Scientist: A methionine sits in a loop of this phage tail assembly protein, close to a helical valine and leucine, and a nanobody is modelled against that patch.

The target is: MARYDHEKLIEGLNNLTGFDFTKAELRVRREGDVMPDITFSKRFQAEIAAIALKESAKVLMTMPISDFAEMCAEVGVFLLRGSAEKKGLHLDNNAEELPSDLESAEA

The starting nanobody is: QVQLVESGGGLVQPGGRLRLSCAASGFTFSRWPMQWYRQSPGTERELVAAISHKGDPLDYGDSVKGRFTISRDNAKTTVYLEMNSLKPEDTATYYCSAFISGEFYWGRGTQVTVSS

Structure prediction before any mutation:
Amino acid sequence: MARYDHEKLIEGLNNLTGFDFTKAELRVRREGDVMPDITFSKRFQAEIAAIALKESAKVLMTMPISDFAEMCAEVGVFLLRGSAEKKGLHLDNNAEELPSDLESAEA
Amino acid sequence: QVQLVESGGGLVQPGGRLRLSCAASGFTFSRWPMQWYRQSPGTERELVAAISHKGDPLDYGDSVKGRFTISRDNAKTTVYLEMNSLKPEDTATYYCSAFISGEFYWGRGTQVTVSS
């Protein structure tokens, strides 16, 4: 049986699409979240994590607060990477990157 | 050290009922939420129900709302799933789970088969 961990979160985040983003935003807006840019809402970040991990957000929110905050921050960084790169900012050192998709399926 | 042992699965006719139990040991049961998940062949694991450490239900899967009830007995370190109005699509292996300090722990599962 699979365990929750950081690697599973990142893998799950890479598999999400705009449909998942919209679903999560709709849910948290219905709960009364009025954050102008929803990507900064902890509640939204938790919802995205839950979708990526295929878990209940309510269960994930039972974590100790420092673990919960760390999980949410990881989602926030993931969502900001595209924006930071578009503005010419890099969140990591400029490392040589493999082309997307190139070598994927090979063993 | 964490041990979760499910029981109560079996074969039942559509419309029937079952009660699953999960005996827990190796951790402070009353401090942590517990869950039931299920998985059928060819599908991904899905949440069935979750319950807080105090015994308040946290969540149910959409397909089981109104038919399944999760509960726990902290003195017996046991979590339960009452399953009513069972349908063939409820056929799956049911897993007990504990979410301890950000990590999920799993039992070995018990099979539930709903068939005439």

How do they meet?

Colleague: Structures and outcomes here are all computed, so real binding may differ. Numbering runs sequentially along each chain, without an antibody scheme. The binder's Phe99 and Phe104, in CDR3, cover the target's hydrophobic patch of Val59, Leu60 and Met63. Binder framework residues Glu44 and Arg45 form salt bridges with target Lys54 and Glu55.

Scientist: Mutations are always in the binder, then, and the residues they touch are the target's. Take L47H, F99Q and G102I. Framework Leu47 grazes Ser56, Phe99 rests on the patch, and Gly102 brushes Tyr4 and Met63.

Colleague: That is a predicted loss against the incumbent, our best design so far. No reliable pose emerges. Polar glutamine may suit the patch poorly, though any of the mutations could be responsible.

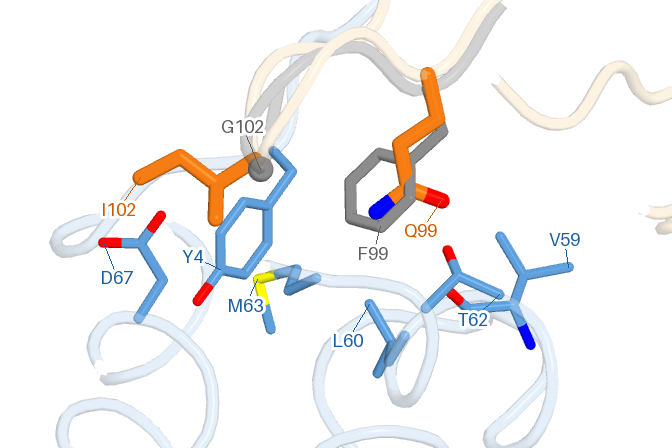
F99Q and G102I overlaid on the earlier pose near target Val59, Leu60 and Met63, with old side chains gray, new ones orange and target residues blue. Dashes in these pictures mark polar contacts in a single prediction; the text counts only contacts that most of the models share.

Scientist: What about S52K with S101N? Ser52 in CDR2 has no steady contact, and Ser101 in CDR3 skims Pro64 and Asp67.

Colleague: The prediction is a loss, with placement uncertain. The original contacts are too light to explain it.

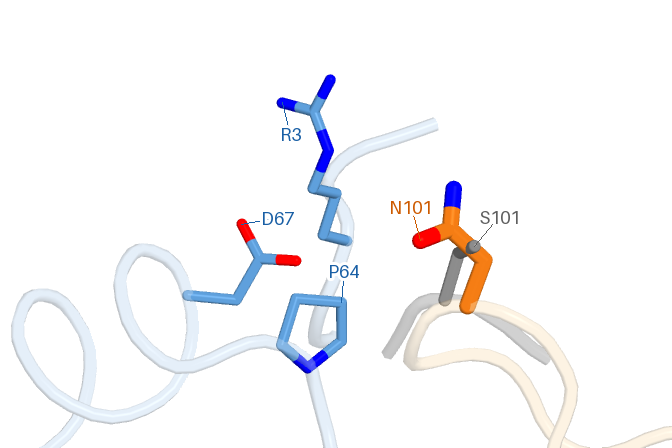
S101N beside target Arg3, Pro64 and Asp67.

Scientist: Suppose CDR3 takes F99L, G102Y and E103K. Phe99 covers the patch, Gly102 borders it, and Glu103 grazes Arg3.

Colleague: A predicted loss follows, without a dependable pose. Tyrosine may crowd the interface, leucine may cover too little, or lysine may repel Arg3.

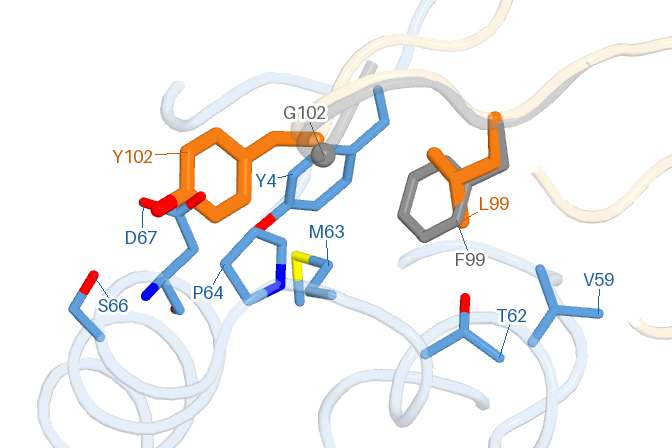
G102Y and F99L overlaid on the earlier pose near target Tyr4, Val59 and Met63.

Scientist: And S52L with P57T? Neither CDR2 residue steadily touches the target.

Colleague: The predicted result is essentially level, so the incumbent stays. Leu52 just reaches Thr62, and Thr57 makes no lasting contact. Elsewhere, binder Asp59 trades its hydrogen bond to Ser56 for packing on Lys58, among other shifts that may cancel out.

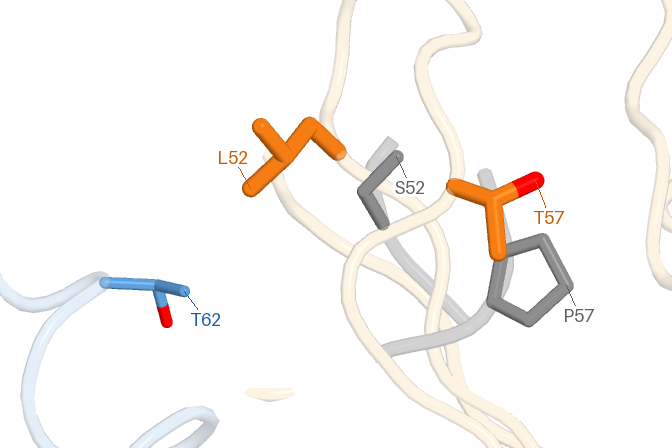
S52L and P57T with target Thr62.

Scientist: How do F99M and Y105P fare? Phe99 lies on the patch, while Tyr105 in CDR3 has no regular partner.

Colleague: They bring a predicted loss and no trustworthy pose. Flexible methionine may replace a flat ring poorly, or proline may distort the loop.

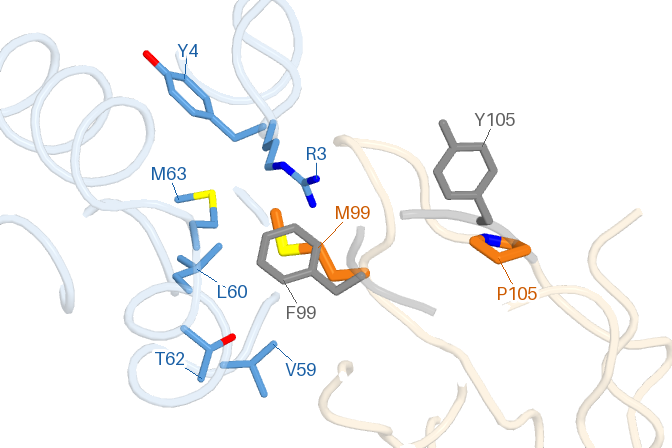
F99M and Y105P near target Val59, Leu60 and Met63.

Scientist: Consider L47S and Y105D. Leu47 only brushes Ser56, and Tyr105 holds nothing steadily.

Colleague: This design shows a predicted loss, its pose unresolved. Target contacts offer little explanation; perhaps these larger residues support the nanobody's own structure.

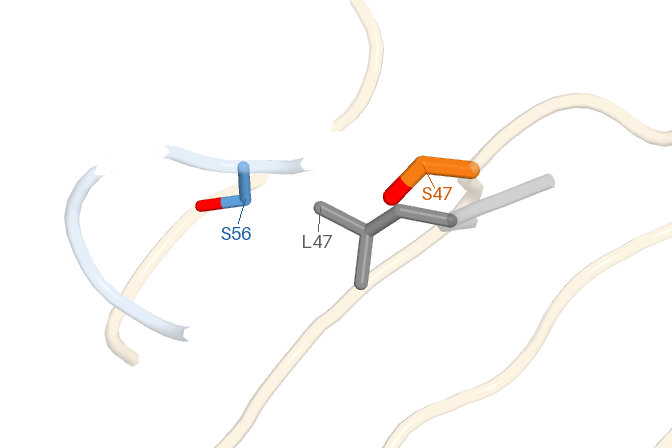
L47S beside target Ser56.

Scientist: What of G102A with E103Q? Gly102 lightly touches Tyr4 and Met63, and Glu103 lightly touches Arg3.

Colleague: That gives a large predicted gain and becomes the incumbent. Ala102 packs against Arg3, Tyr4, Met63 and Asp67, while Gln103 still only grazes Arg3. The added methyl probably fills a small hollow and may steady the loop, although removing the neighboring charge could also contribute.

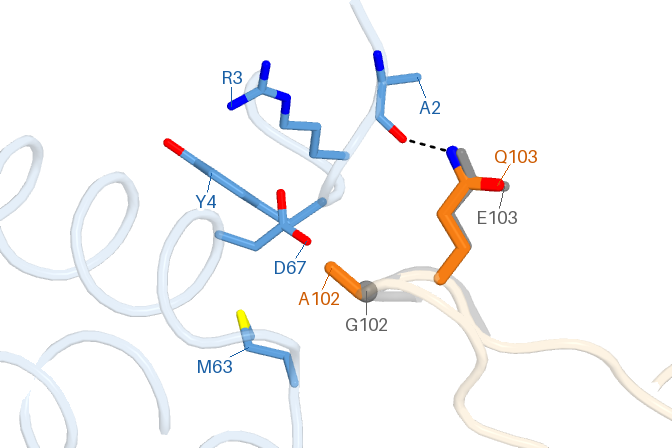
G102A and E103Q among target Arg3, Tyr4, Met63 and Asp67.

Scientist: From there, take A102E and F104L. Ala102 occupies that hollow, and Phe104 lies against Glu55 and Val59.

Colleague: The predicted loss is large, and no convincing pose remains. Glutamate would bring bulk and negative charge beside Asp67, while leucine gives up the aromatic face.

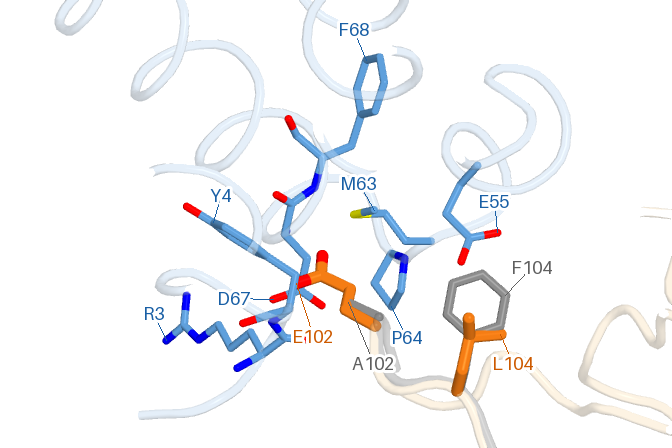
A102E and F104L overlaid on the earlier pose near target Glu55, Met63 and Asp67.

Scientist: Would Q103N and F104R differ? Gln103 skims Arg3, and Phe104 meets both Glu55 and Val59.

Colleague: They amount to a plain predicted loss. Arg104 forms a salt bridge with Glu55 but stops packing on Val59, and Asn103 brushes Met1, Ala2 and Arg3. An exposed charge pair may not repay the hydrophobic contact surrendered.

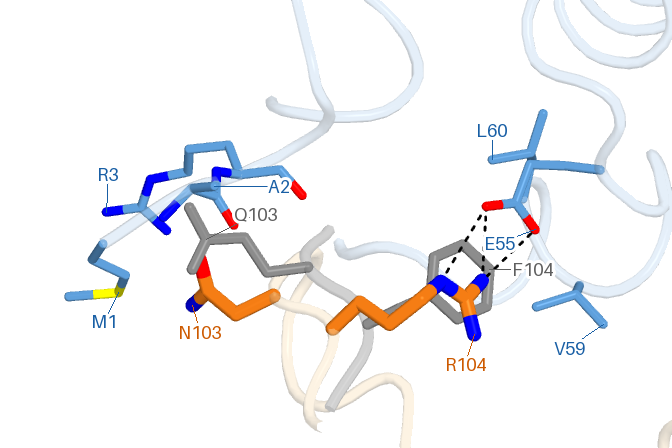
F104R and Q103N with target Arg3, Glu55 and Val59.

Scientist: How about F99W, A102L and F104N? The phenylalanines share Val59, and Ala102 nestles by Tyr4 and Met63.

Colleague: A large loss is predicted, with no settled pose. Tryptophan and leucine could overfill their spaces, while asparagine removes hydrophobic surface.

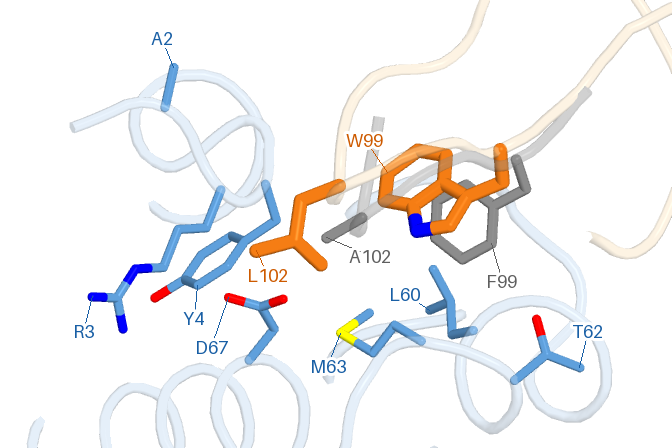
A102L and F99W overlaid on the earlier pose near target Tyr4, Leu60 and Met63.

Scientist: Then A50L with Q103Y? Ala50 in CDR2 grazes Val59, as Gln103 does Arg3.

Colleague: It comes out as a predicted loss. Leu50 packs on Lys58, Val59 and Thr62, and Tyr103 on Met1, Ala2 and Arg3. However, binder Asp59 exchanges its Ser56 hydrogen bond for a Lys58 salt bridge, and binder Glu44 stops packing on Lys54. The extra bulk may shift the fit, so more contact need not help.

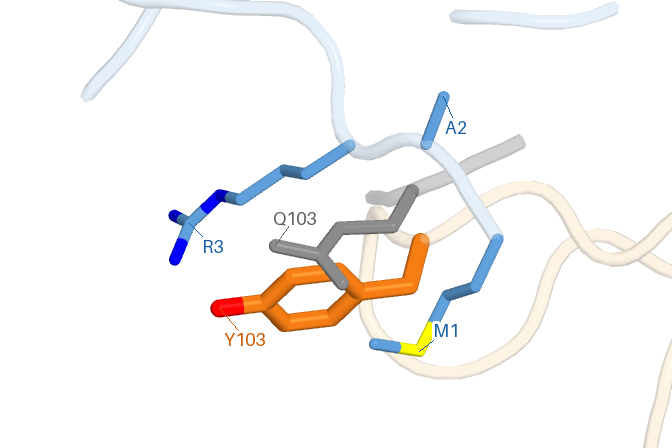
Q103Y beside target Met1, Ala2 and Arg3.

Scientist: What happens with L47E and F99L? Leu47 sits lightly by Ser56, and Phe99 spans the patch.

Colleague: The design suffers a large predicted loss and cannot be placed reliably. Leucine may again underfill the patch, or glutamate may be unwelcome near the target's acidic Glu55.

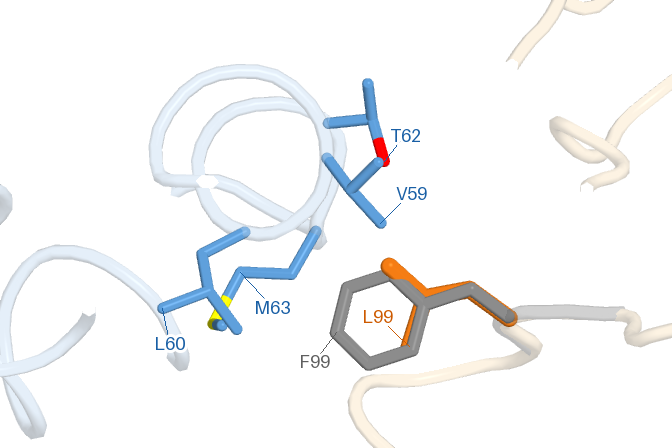
F99L overlaid on the earlier pose by target Val59, Leu60 and Met63.

Scientist: And F99R with S101A? Phe99 has its hydrophobic partners, while Ser101 brushes Arg3, Pro64 and Asp67.

Colleague: Here too the predicted loss is large and the pose uncertain. Burying arginine's charge against that patch is probably costly, though the serine's hydroxyl disappears as well.

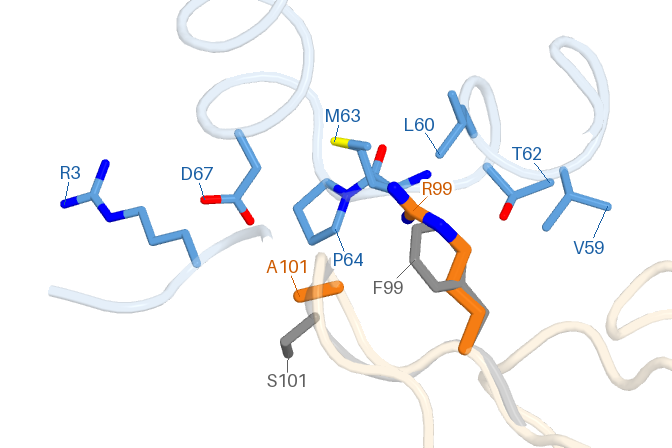
F99R and S101A overlaid on the earlier pose near target Val59, Met63 and Pro64.

Scientist: Take L47I, H53N and S101N. Leu47 grazes Ser56, His53 in CDR2 has no steady partner, and Ser101 skims Arg3, Pro64 and Asp67.

Colleague: Together they yield a predicted gain and form the new incumbent. Asn101 packs on Arg3, Ile47 brushes Ser56 and Val59, and Asn53 stays clear. The longer polar side chain may suit Arg3, but S101N also featured in a loss alongside S52K, so its value may depend on context.

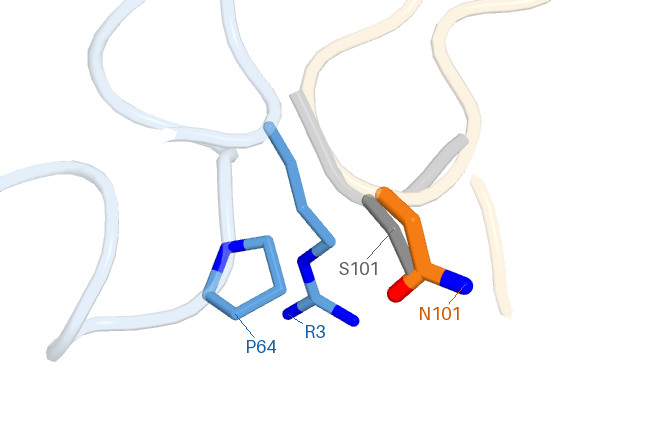
S101N with target Arg3 and Pro64.

Scientist: What about I47Q, F99Y and A102G? Ile47 lightly meets Ser56 and Val59, Phe99 covers the patch, and Ala102 fills the hollow.

Colleague: Expect a large predicted loss, with no credible pose. Glycine removes the methyl that accompanied the earlier gain, while tyrosine and glutamine add polar groups near hydrophobic surface.

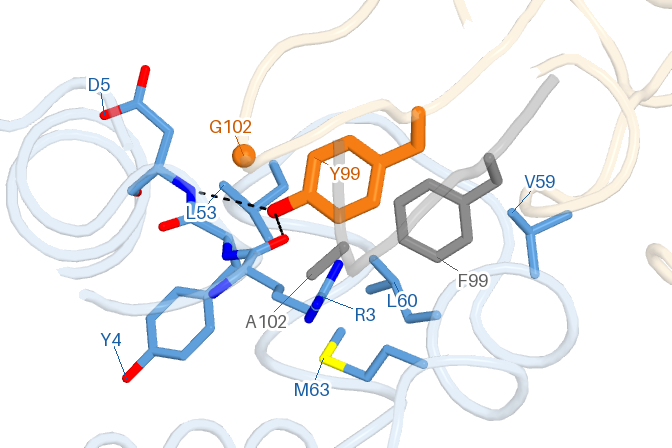
F99Y and A102G near target Tyr4, Leu60 and Met63.

Scientist: In CDR1, how do R31K and P33S do? Arg31 has no lasting contact, and Pro33 rests on Thr62.

Colleague: The pair earns a predicted gain and is carried forward. Ser33 keeps the packing and adds a hydrogen bond to Thr62, which proline's side chain cannot make. That is the likelier cause, since Lys31 has no steady contact, though neither mutation appears alone.

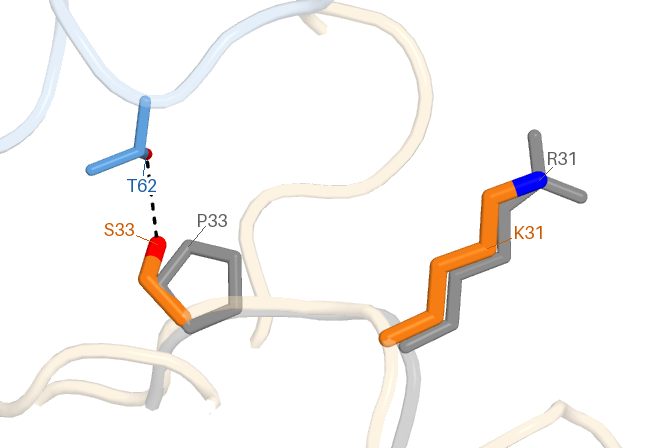
P33S and R31K with target Thr62.

Scientist: And N101S with Q103L? In this incumbent, Asn101 packs on Arg3 and hydrogen bonds to it, while Gln103 bonds to its backbone.

Colleague: The outcome is a large predicted loss, without a secure pose. Serine may be too short to reach, and leucine's side chain cannot hydrogen bond, so the hold on Arg3 probably weakens.

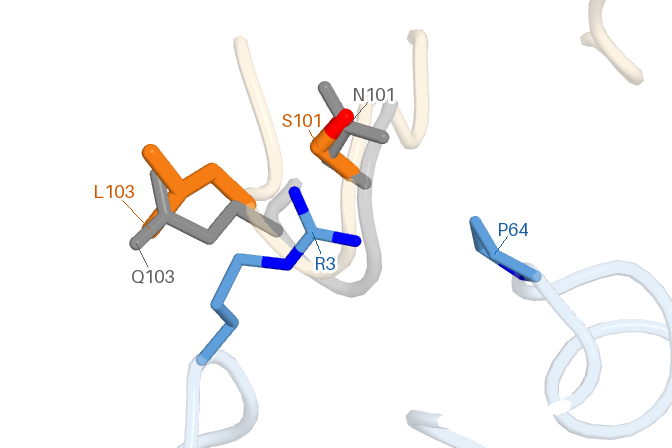
N101S and Q103L overlaid on the earlier pose near target Arg3 and Pro64.

Scientist: Which design is best overall?

Colleague: The one carrying R31K, P33S, L47I, H53N, S101N, G102A and E103Q. It represents a large predicted gain over the start, with a confidently modelled interface.

Its sequence is: QVQLVESGGGLVQPGGRLRLSCAASGFTFSKWSMQWYRQSPGTEREIVAAISNKGDPLDYGDSVKGRFTISRDNAKTTVYLEMNSLKPEDTATYYCSAFINAQFYWGRGTQVTVSS

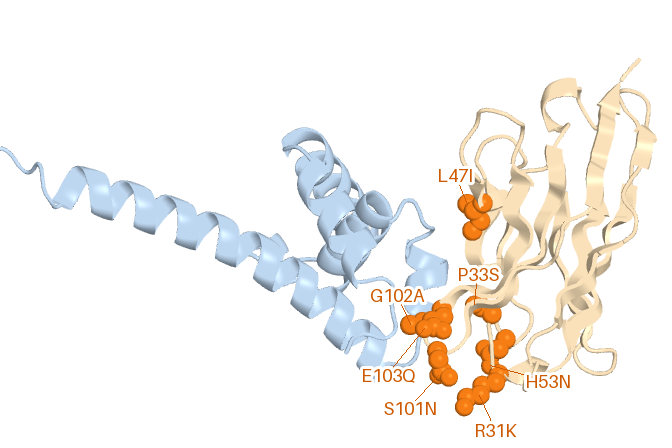
The final complex, with the target pale blue, the binder pale orange and side chains differing from the start as orange spheres.

Scientist: So what does this target want from a binder?

Colleague: The predictions favor binder Phe99 over target Val59, Leu60 and Met63, binder Phe104 against Glu55 and Val59, and a small alanine at 102 between Arg3, Tyr4, Met63 and Asp67. Around that core they favor hydrogen bonding side chains: Asn101 and Gln103 for target Arg3, and Ser33 for target Thr62. The binder also keeps Glu44 paired with Lys54, Tyr37 and Arg45 with Glu55, and Asp59 with Ser56.

They disfavor replacing either phenylalanine, putting anything bulkier than alanine at 102, and making position 47 polar or charged. Because the mutations come in groups, these preferences are inferred from recurring patterns.